User: Which surface does this nanobody cover on its target, a PqqD family protein from the Terrabacteria group?

Target: MRVKQGFVMREVAGVGVVIATGEASKAFHGMIKLNDTGQLIWRGLEEDLSVDEIVERMVSTYDVDPETARADVEEFLAKAREANLLDE

Starting nanobody: QVQLQESGGGLVQAGGSLRLSCTVSGRDASSLDLGWFRQAAGKGREFVAAMTAGGSMAYHTDSVKGRFTISKDSAKNTMYLQMNSLKPEDTAVYYCAHVTNLRGVNNPENYANWGQGTQVTVSS

A model of the two together, with the target as the first chain:
């Protein structure tokens, strides 16, 4: 599972900003700001990490329990899928 | 039975700031994707911003980029729209609503449970 081609994240003043380029710009209007959790998950998807690998990265980064980390990752993926940001 | 109520609108001079509130009843704001639209006199509703339930993603339309910030305070069950550097073109009734489909976040047909709106008037 990975982000669709044409969606790129840039860091602007410490905030991740997702922009649509090329064909992706036809399906997306505006910009998406990602919080810290969202940025970590997005980078993991760009690196083609598994959900388990992203969860491990979350746990090590934020000192949260694995069940909470997994719930956050799964929620992000569900919203990203609904918004048509992911390649299946 | 989600109910949304906007507040915080008013008259402000160009360059000024306002913070709008959208108070949520019936459900937790932290469990809802929520957004803001605005409607100027004689025009259709225009998408302003939206935020996912967990707050990991915040969408903003190009015309307000850098000036408006959407946020949420789960303890107060309230979503906010911080509006800075206001322009006369921002004059409109501002509505909050529940996002029912993120695939078309800028399409008002993908929203439900609209509030009654709060008027923002920006004078030059």
């Amino acid at each position: 599972m990975r982000v669709k081609q044409g969606f790129v994240m840039r860091e602007v003043a410490g905030v991740g900003v997702v922009i649509a380029t090329g064909e992706a710009s036809k399906a997306f209007h505006g910009m998406i700001k990602l919080n810290d959790t969202g940025q970590l998950i997005w980078r993991g998807l760009e690196e083609d990490l598994s959900v388990d690998e992203i969860v491990e990265r979350m746990v090590s980064t934020y000192d949260v329990d694995p069940e909470t980390a997994r719930a956050d990752v799964e929620e992000f993926l569900a919203k990203a899928r609904e918004a048509n940001l992911l390649d299946e | 039975q989600v109910q949304l109520q906007e507040s915080g609108g008013g008259l402000v001079q160009a360059g000024g700031s306002l913070r709008l509130s959208c108070t949520v009843s019936g459900r937790d704001a932290s469990s809802l994707d929520l957004g803001w639209f605005r409607q100027a006199a004689g025009k259709g509703r225009e998408f302003v911003a939206a935020m996912t339930a967990g707050g990991s993603m915040a969408y903003h339309t190009d015309s307000v980029k850098g000036r408006f910030t959407i946020s949420k305070d789960s303890a107060k069950n309230t979503m906010y729209l911080q509006m800075n550097s206001l322009k006369p073109e921002d004059t409109a009734v501002y509505y909050c609503a529940h996002v029912t489909n993120l695939r078309g976040v800028n399409n008002p047909e993908n929203y439900a449970n609209w509030g009654q709106g709060t008027q923002v008037t920006v004078s030059s």

Reply: It covers a strand, the adjoining loops and the face of a neighboring helix. Numbered sequentially along each chain, not by an antibody scheme, the target's strand spans M31 to L34, and its helix includes E75, F76, K79, E82 and A83. All structures and binding changes here come from computation, not measurement. Each candidate is made from, and compared with, the best design so far, called the template.

User: What does L102W do in CDR3?

Reply: It is predicted to impair binding greatly. Leucine rests against target K79, E82 and A83, with a backbone hydrogen bond to E82. Tryptophan loses that bond and the A83 contact, and binder S56 and R103 part from target F76 and N84, although binder D62 reaches target H29. The larger ring seems to unsettle the fit in this template.

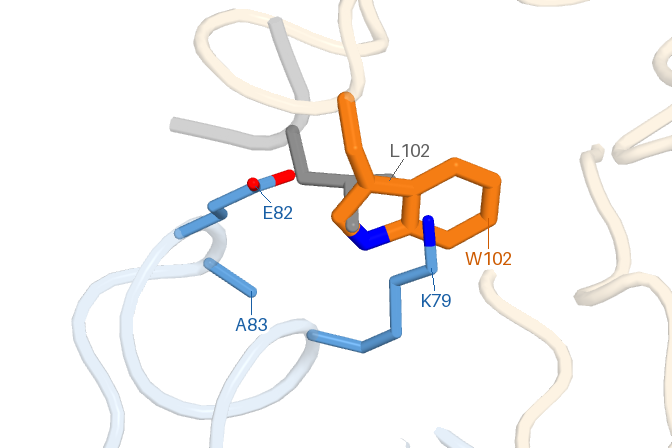
L102W beside target K79, E82 and A83, with the old side chain gray, the new one orange and target residues blue. These views use one predicted model apiece and draw its polar contacts as dashes; the text counts only contacts that most of the models share.

User: And S56A, in CDR2?

Reply: The candidate ranks about the same, so the template stays. Both residues form a backbone hydrogen bond with target N35 and lie against target F76, which suggests that the serine hydroxyl adds little.

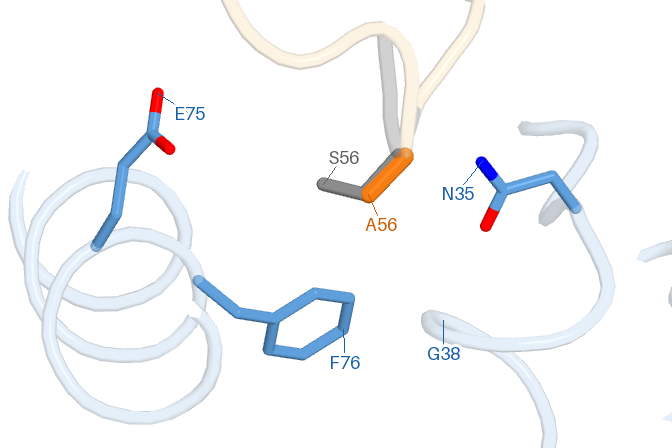
S56A with target N35, G38, E75 and F76.

User: How about G54Y in the same loop?

Reply: It is a poorer predicted binder. Like glycine, tyrosine only grazes target N35 and E75, while binder V105 gains contact with target F28. These contacts do not explain the decline.

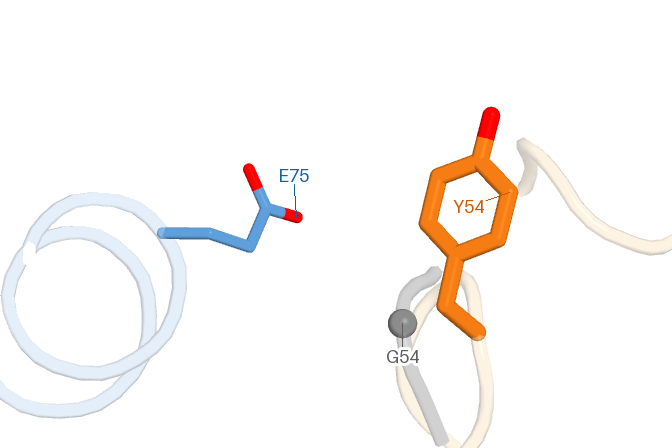
G54Y near target E75.

User: What if A58T in CDR2 comes with L102I?

Reply: The pair is computed to be strongly unfavorable. Threonine keeps alanine's backbone bond to target K33, but isoleucine gives up contact with target K79 and the bond to target E82. Both new side chains branch close to the backbone, which may be awkward here, though their effects cannot be separated.

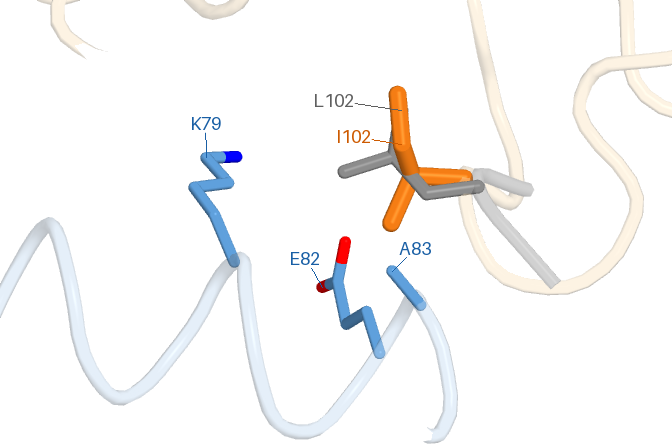
L102I against target K79, E82 and A83.

User: What about S56N with Y59R, both in CDR2?

Reply: This candidate ranks far worse. Asparagine adds a hydrogen bond to target T37, but where tyrosine touches target F28 and I32, arginine keeps only F28. Binder D33 and M57 also stop packing against target K79, and binder L102 loses its bond to target E82. Placing a charge on a hydrophobic patch may be part of the cost.

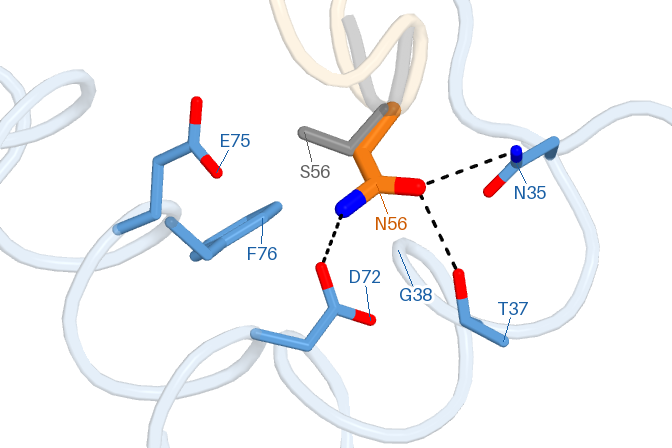
S56N among target N35, T37, D72 and F76.

User: And A53Y in CDR2 together with L102Y?

Reply: They are predicted to impair binding severely. In the template, alanine just brushes target E75 and leucine sits on the target helix. The candidate has no reliably modelled placement, so neither tyrosine's role can be read.

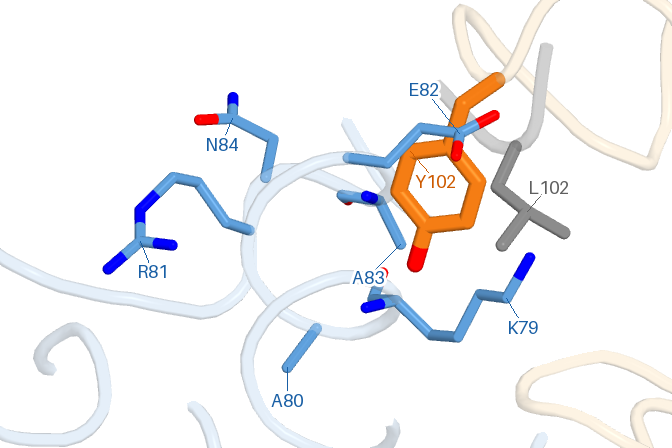
L102Y overlaid on the template's pose, near target K79, E82, A83 and N84.

User: How does Y59R fare alongside T100N in CDR3?

Reply: It gives a much poorer predicted binder, with no dependable binding geometry. Binder T100 hardly meets target E82, whereas binder Y59 covers target F28 and I32. Both candidates carrying Y59R rank far worse, which casts suspicion on the arginine without isolating it.

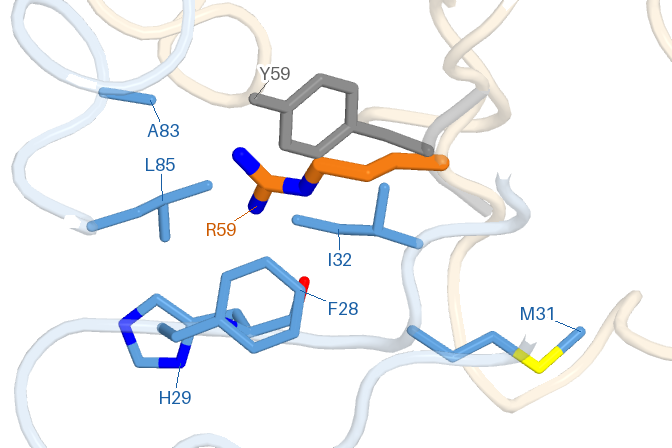
Y59R superimposed on the template's pose, by target F28, I32 and L85.

User: What happens with two phenylalanines, S56F and A58F?

Reply: The candidate ranks worse. Both backbone bonds persist, binder F56 extends beyond target F76 to T37, D72 and E75, and binder F58 leans on target K33. However, binder M57 loses target I32. Touching more of the surface does not guarantee better predicted binding.

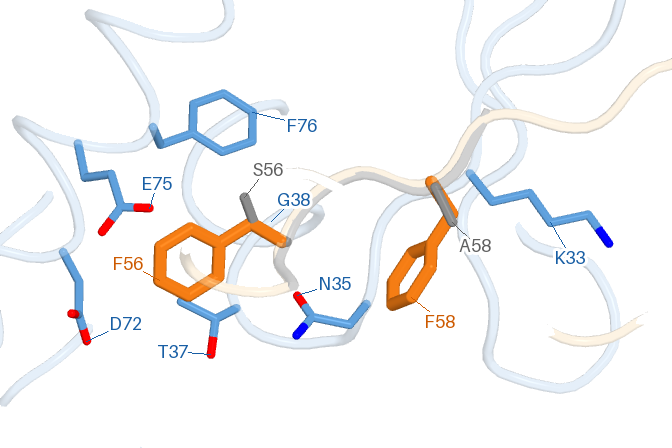
S56F and A58F with target K33, N35, T37, D72, E75 and F76.

User: What does D33Y do in CDR1?

Reply: It is computed to be highly unfavorable. The binder's aspartate packs against target K79 and forms a salt bridge with it, despite the like charges of target E75 and E82 nearby. Tyrosine yields no trustworthy pose. Losing the charge pair is a plausible cause, as is the added bulk.

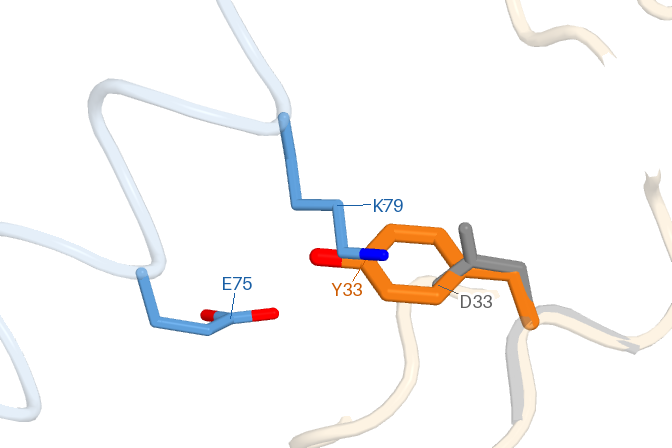
D33Y laid onto the template's pose, beside target E75 and K79.

User: Suppose S56A is combined with A58Q?

Reply: The pair is predicted to improve binding and becomes the template. The backbone bonds from these positions to target N35 and K33 remain. Binder V105 gains target F28, while binder G55 loses its bond to target N35 and binder M57 leaves target I32. Since S56A alone is neutral, glutamine probably supplies the gain, alone or with the alanine, but the contacts do not show how.

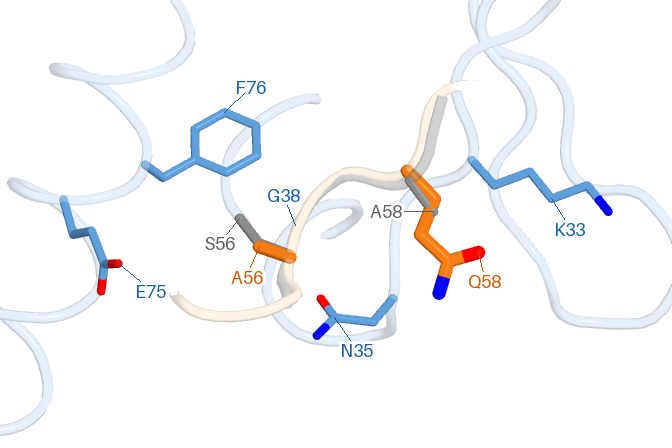
S56A and A58Q near target K33, N35 and F76.

User: What about N107R in CDR3?

Reply: Predicted binding is essentially unchanged, and the replacement is not kept. Neither residue makes lasting contact with the target, so the added charge has no evident partner.

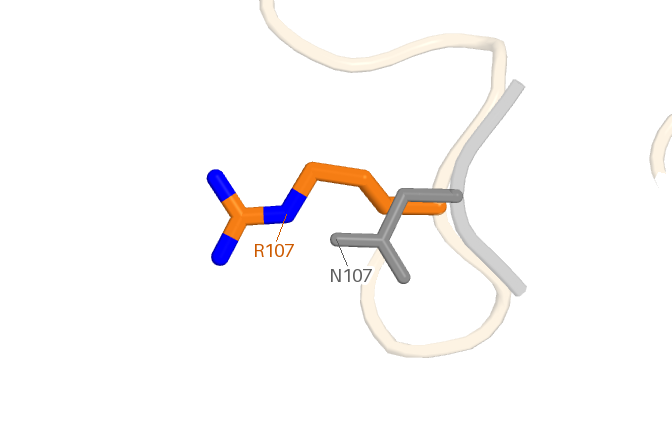
N107R, with no target residue near enough to draw.

User: And A56N?

Reply: It ranks level with the template, which keeps alanine. Asparagine preserves the backbone bond to target N35 and the contact with target F76, and adds packing against N35. Binder M57 meanwhile trades target K79 for I32 and L85, with no apparent net benefit.

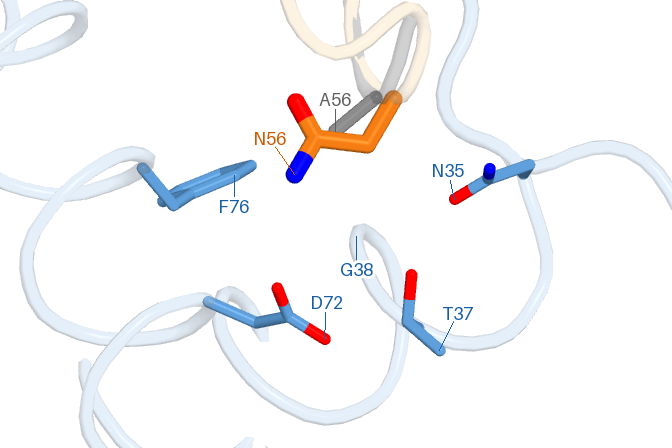
A56N with target N35, T37, G38, D72 and F76.

User: How does Q58L fare?

Reply: It is a far poorer predicted binder. The backbone bond to target K33 survives, but binder H60 no longer rests on that lysine, even as binder M57 gains target I32 and L85 and binder K65 gains target M31. Glutamine's polar end may suit this edge of the strand better than a branched hydrocarbon does.

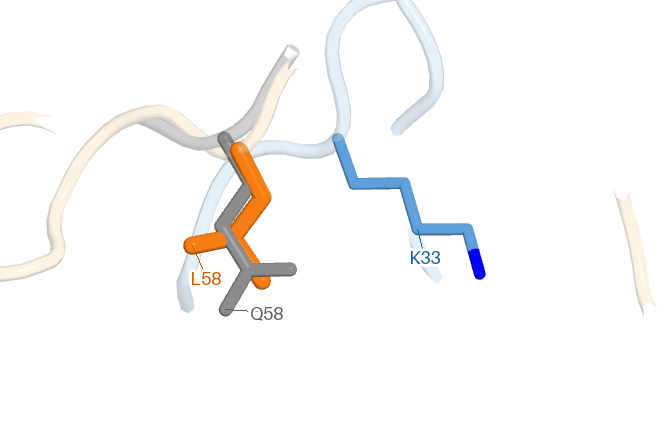
Q58L next to target K33.

User: What does G54N do?

Reply: It is computed to be favorable and joins the template. Glycine scarcely reaches target E75, whereas asparagine settles against it. A modest polar side chain seems able to meet this glutamate in a way that the bulky tyrosine does not.

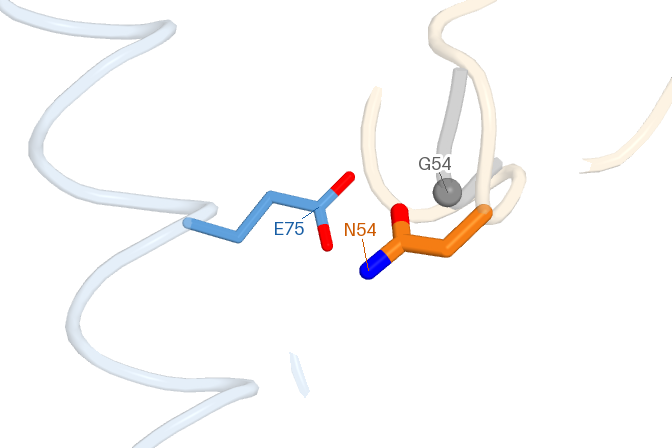
G54N beside target E75.

User: What does L102W do on this template?

Reply: Here it ranks better and is carried forward. Tryptophan now retains leucine's contacts with target K79, E82 and A83, including the backbone bond to E82. Binder M57 and Y59 gain target L85, although M57 leaves target K79 and A80, and binder R103 loses its backbone bond to target E82. The same replacement ranks far worse in the starting design, which differs only at binder positions 54, 56 and 58, so the altered CDR2 presumably lets the ring seat differently.

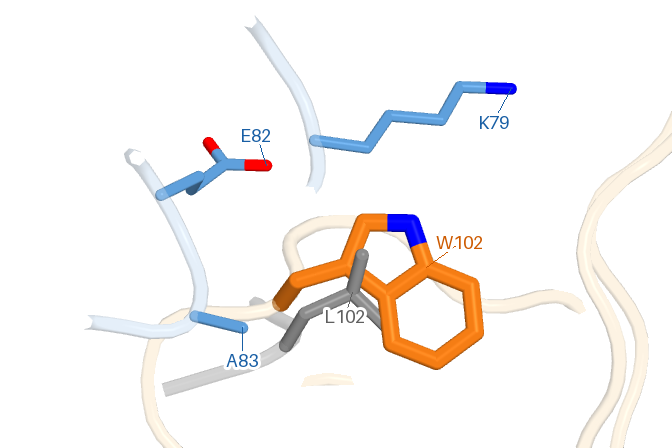
L102W against target K79, E82 and A83.

User: And W102K?

Reply: That is predicted to impair binding sharply. Tryptophan lies across target K79, E82 and A83, while the lysine candidate cannot be placed with confidence. Lysine might in principle pair with E82, but it lacks the broad ring and could be repelled by K79.

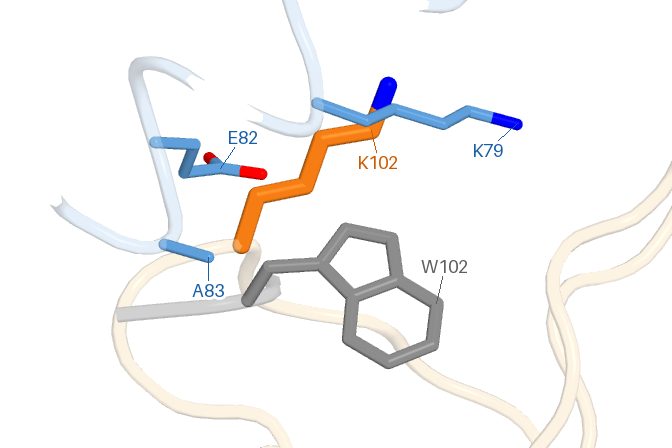
W102K overlaid on the template's pose, with target K79, E82 and A83.

User: What about A56G with W102L?

Reply: Together they rank far worse. Glycine keeps the backbone bond to target N35 but loses target F76. Leucine holds the same helix contacts as tryptophan, yet binder M57 and Y59 lose target L85, with M57 returning to target K79 and A80. Leucine undoes an earlier gain, and glycine's flexibility and missing methyl group may add to the cost.

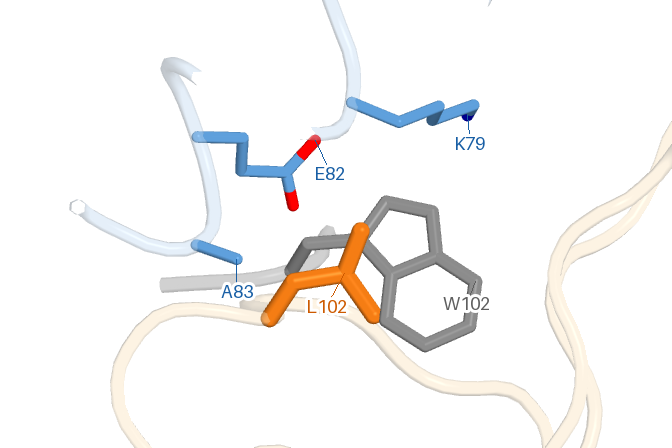
W102L beside target K79, E82 and A83.

User: How does Q58W fare with R103N in CDR3?

Reply: The combination is computed to be very unfavorable. Tryptophan keeps the backbone bond and spreads over target V15, K33, L34 and N35. Asparagine exchanges arginine's salt bridge to target E82 for a hydrogen bond to target N84. Binder F47, A56 and M57 lose target F28, F76 and L85, respectively. Either the missing charge pair or the disturbed packing could be responsible.

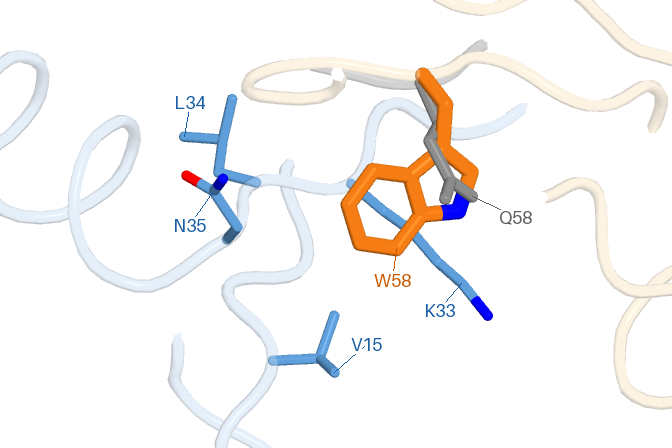
Q58W among target V15, K33, L34 and N35.

User: Which design comes out best overall?

Reply: The one carrying G54N, S56A, A58Q and L102W. It is a far better predicted binder than the start, and its interface is modelled with confidence.

Its sequence: QVQLQESGGGLVQAGGSLRLSCTVSGRDASSLDLGWFRQAAGKGREFVAAMTANGAMQYHTDSVKGRFTISKDSAKNTMYLQMNSLKPEDTAVYYCAHVTNWRGVNNPENYANWGQGTQVTVSS

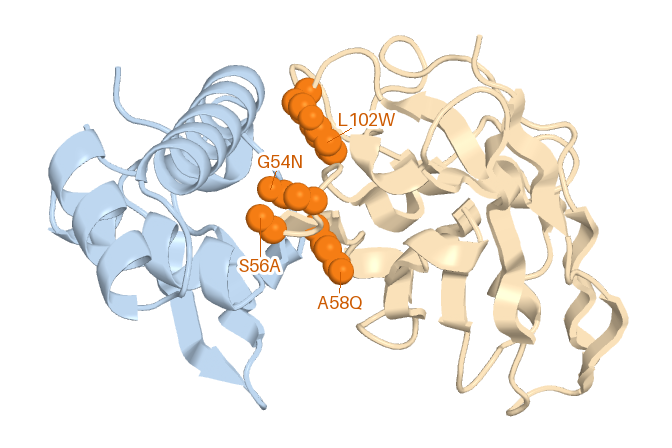
The whole final complex, with the target pale blue, the binder pale orange and side chains that differ from the start as orange spheres.

User: So what does this target want from a binder?

Reply: The predictions favor backbone pairing along the target's strand and the loop just after it, with binder H60, Q58 and A56 bonded to target M31, K33 and N35. Hydrophobic side chains fill the adjacent surface: binder M57 meets target I32, L34, F76 and L85, while binder F47, Y59 and V105 gather around target F28. On the helix, they favor complementary charges, with binder D33 facing target K79 and binder R103 facing target E82.

Within the binder, the preferred choices are asparagine at 54, glutamine at 58 and a small side chain at 56 that still reaches target F76. Tryptophan is favored at 102 with that CDR2, but leucine with the original one, so a rejected replacement can deserve another look once the template changes.

The predictions argue against tyrosine at binder 33 or 54, leucine at 58 and lysine at 102. Less directly, since the evidence comes from paired replacements, they also discourage glycine at 56, aromatic rings at 58, arginine at 59 and removing the charge at 103.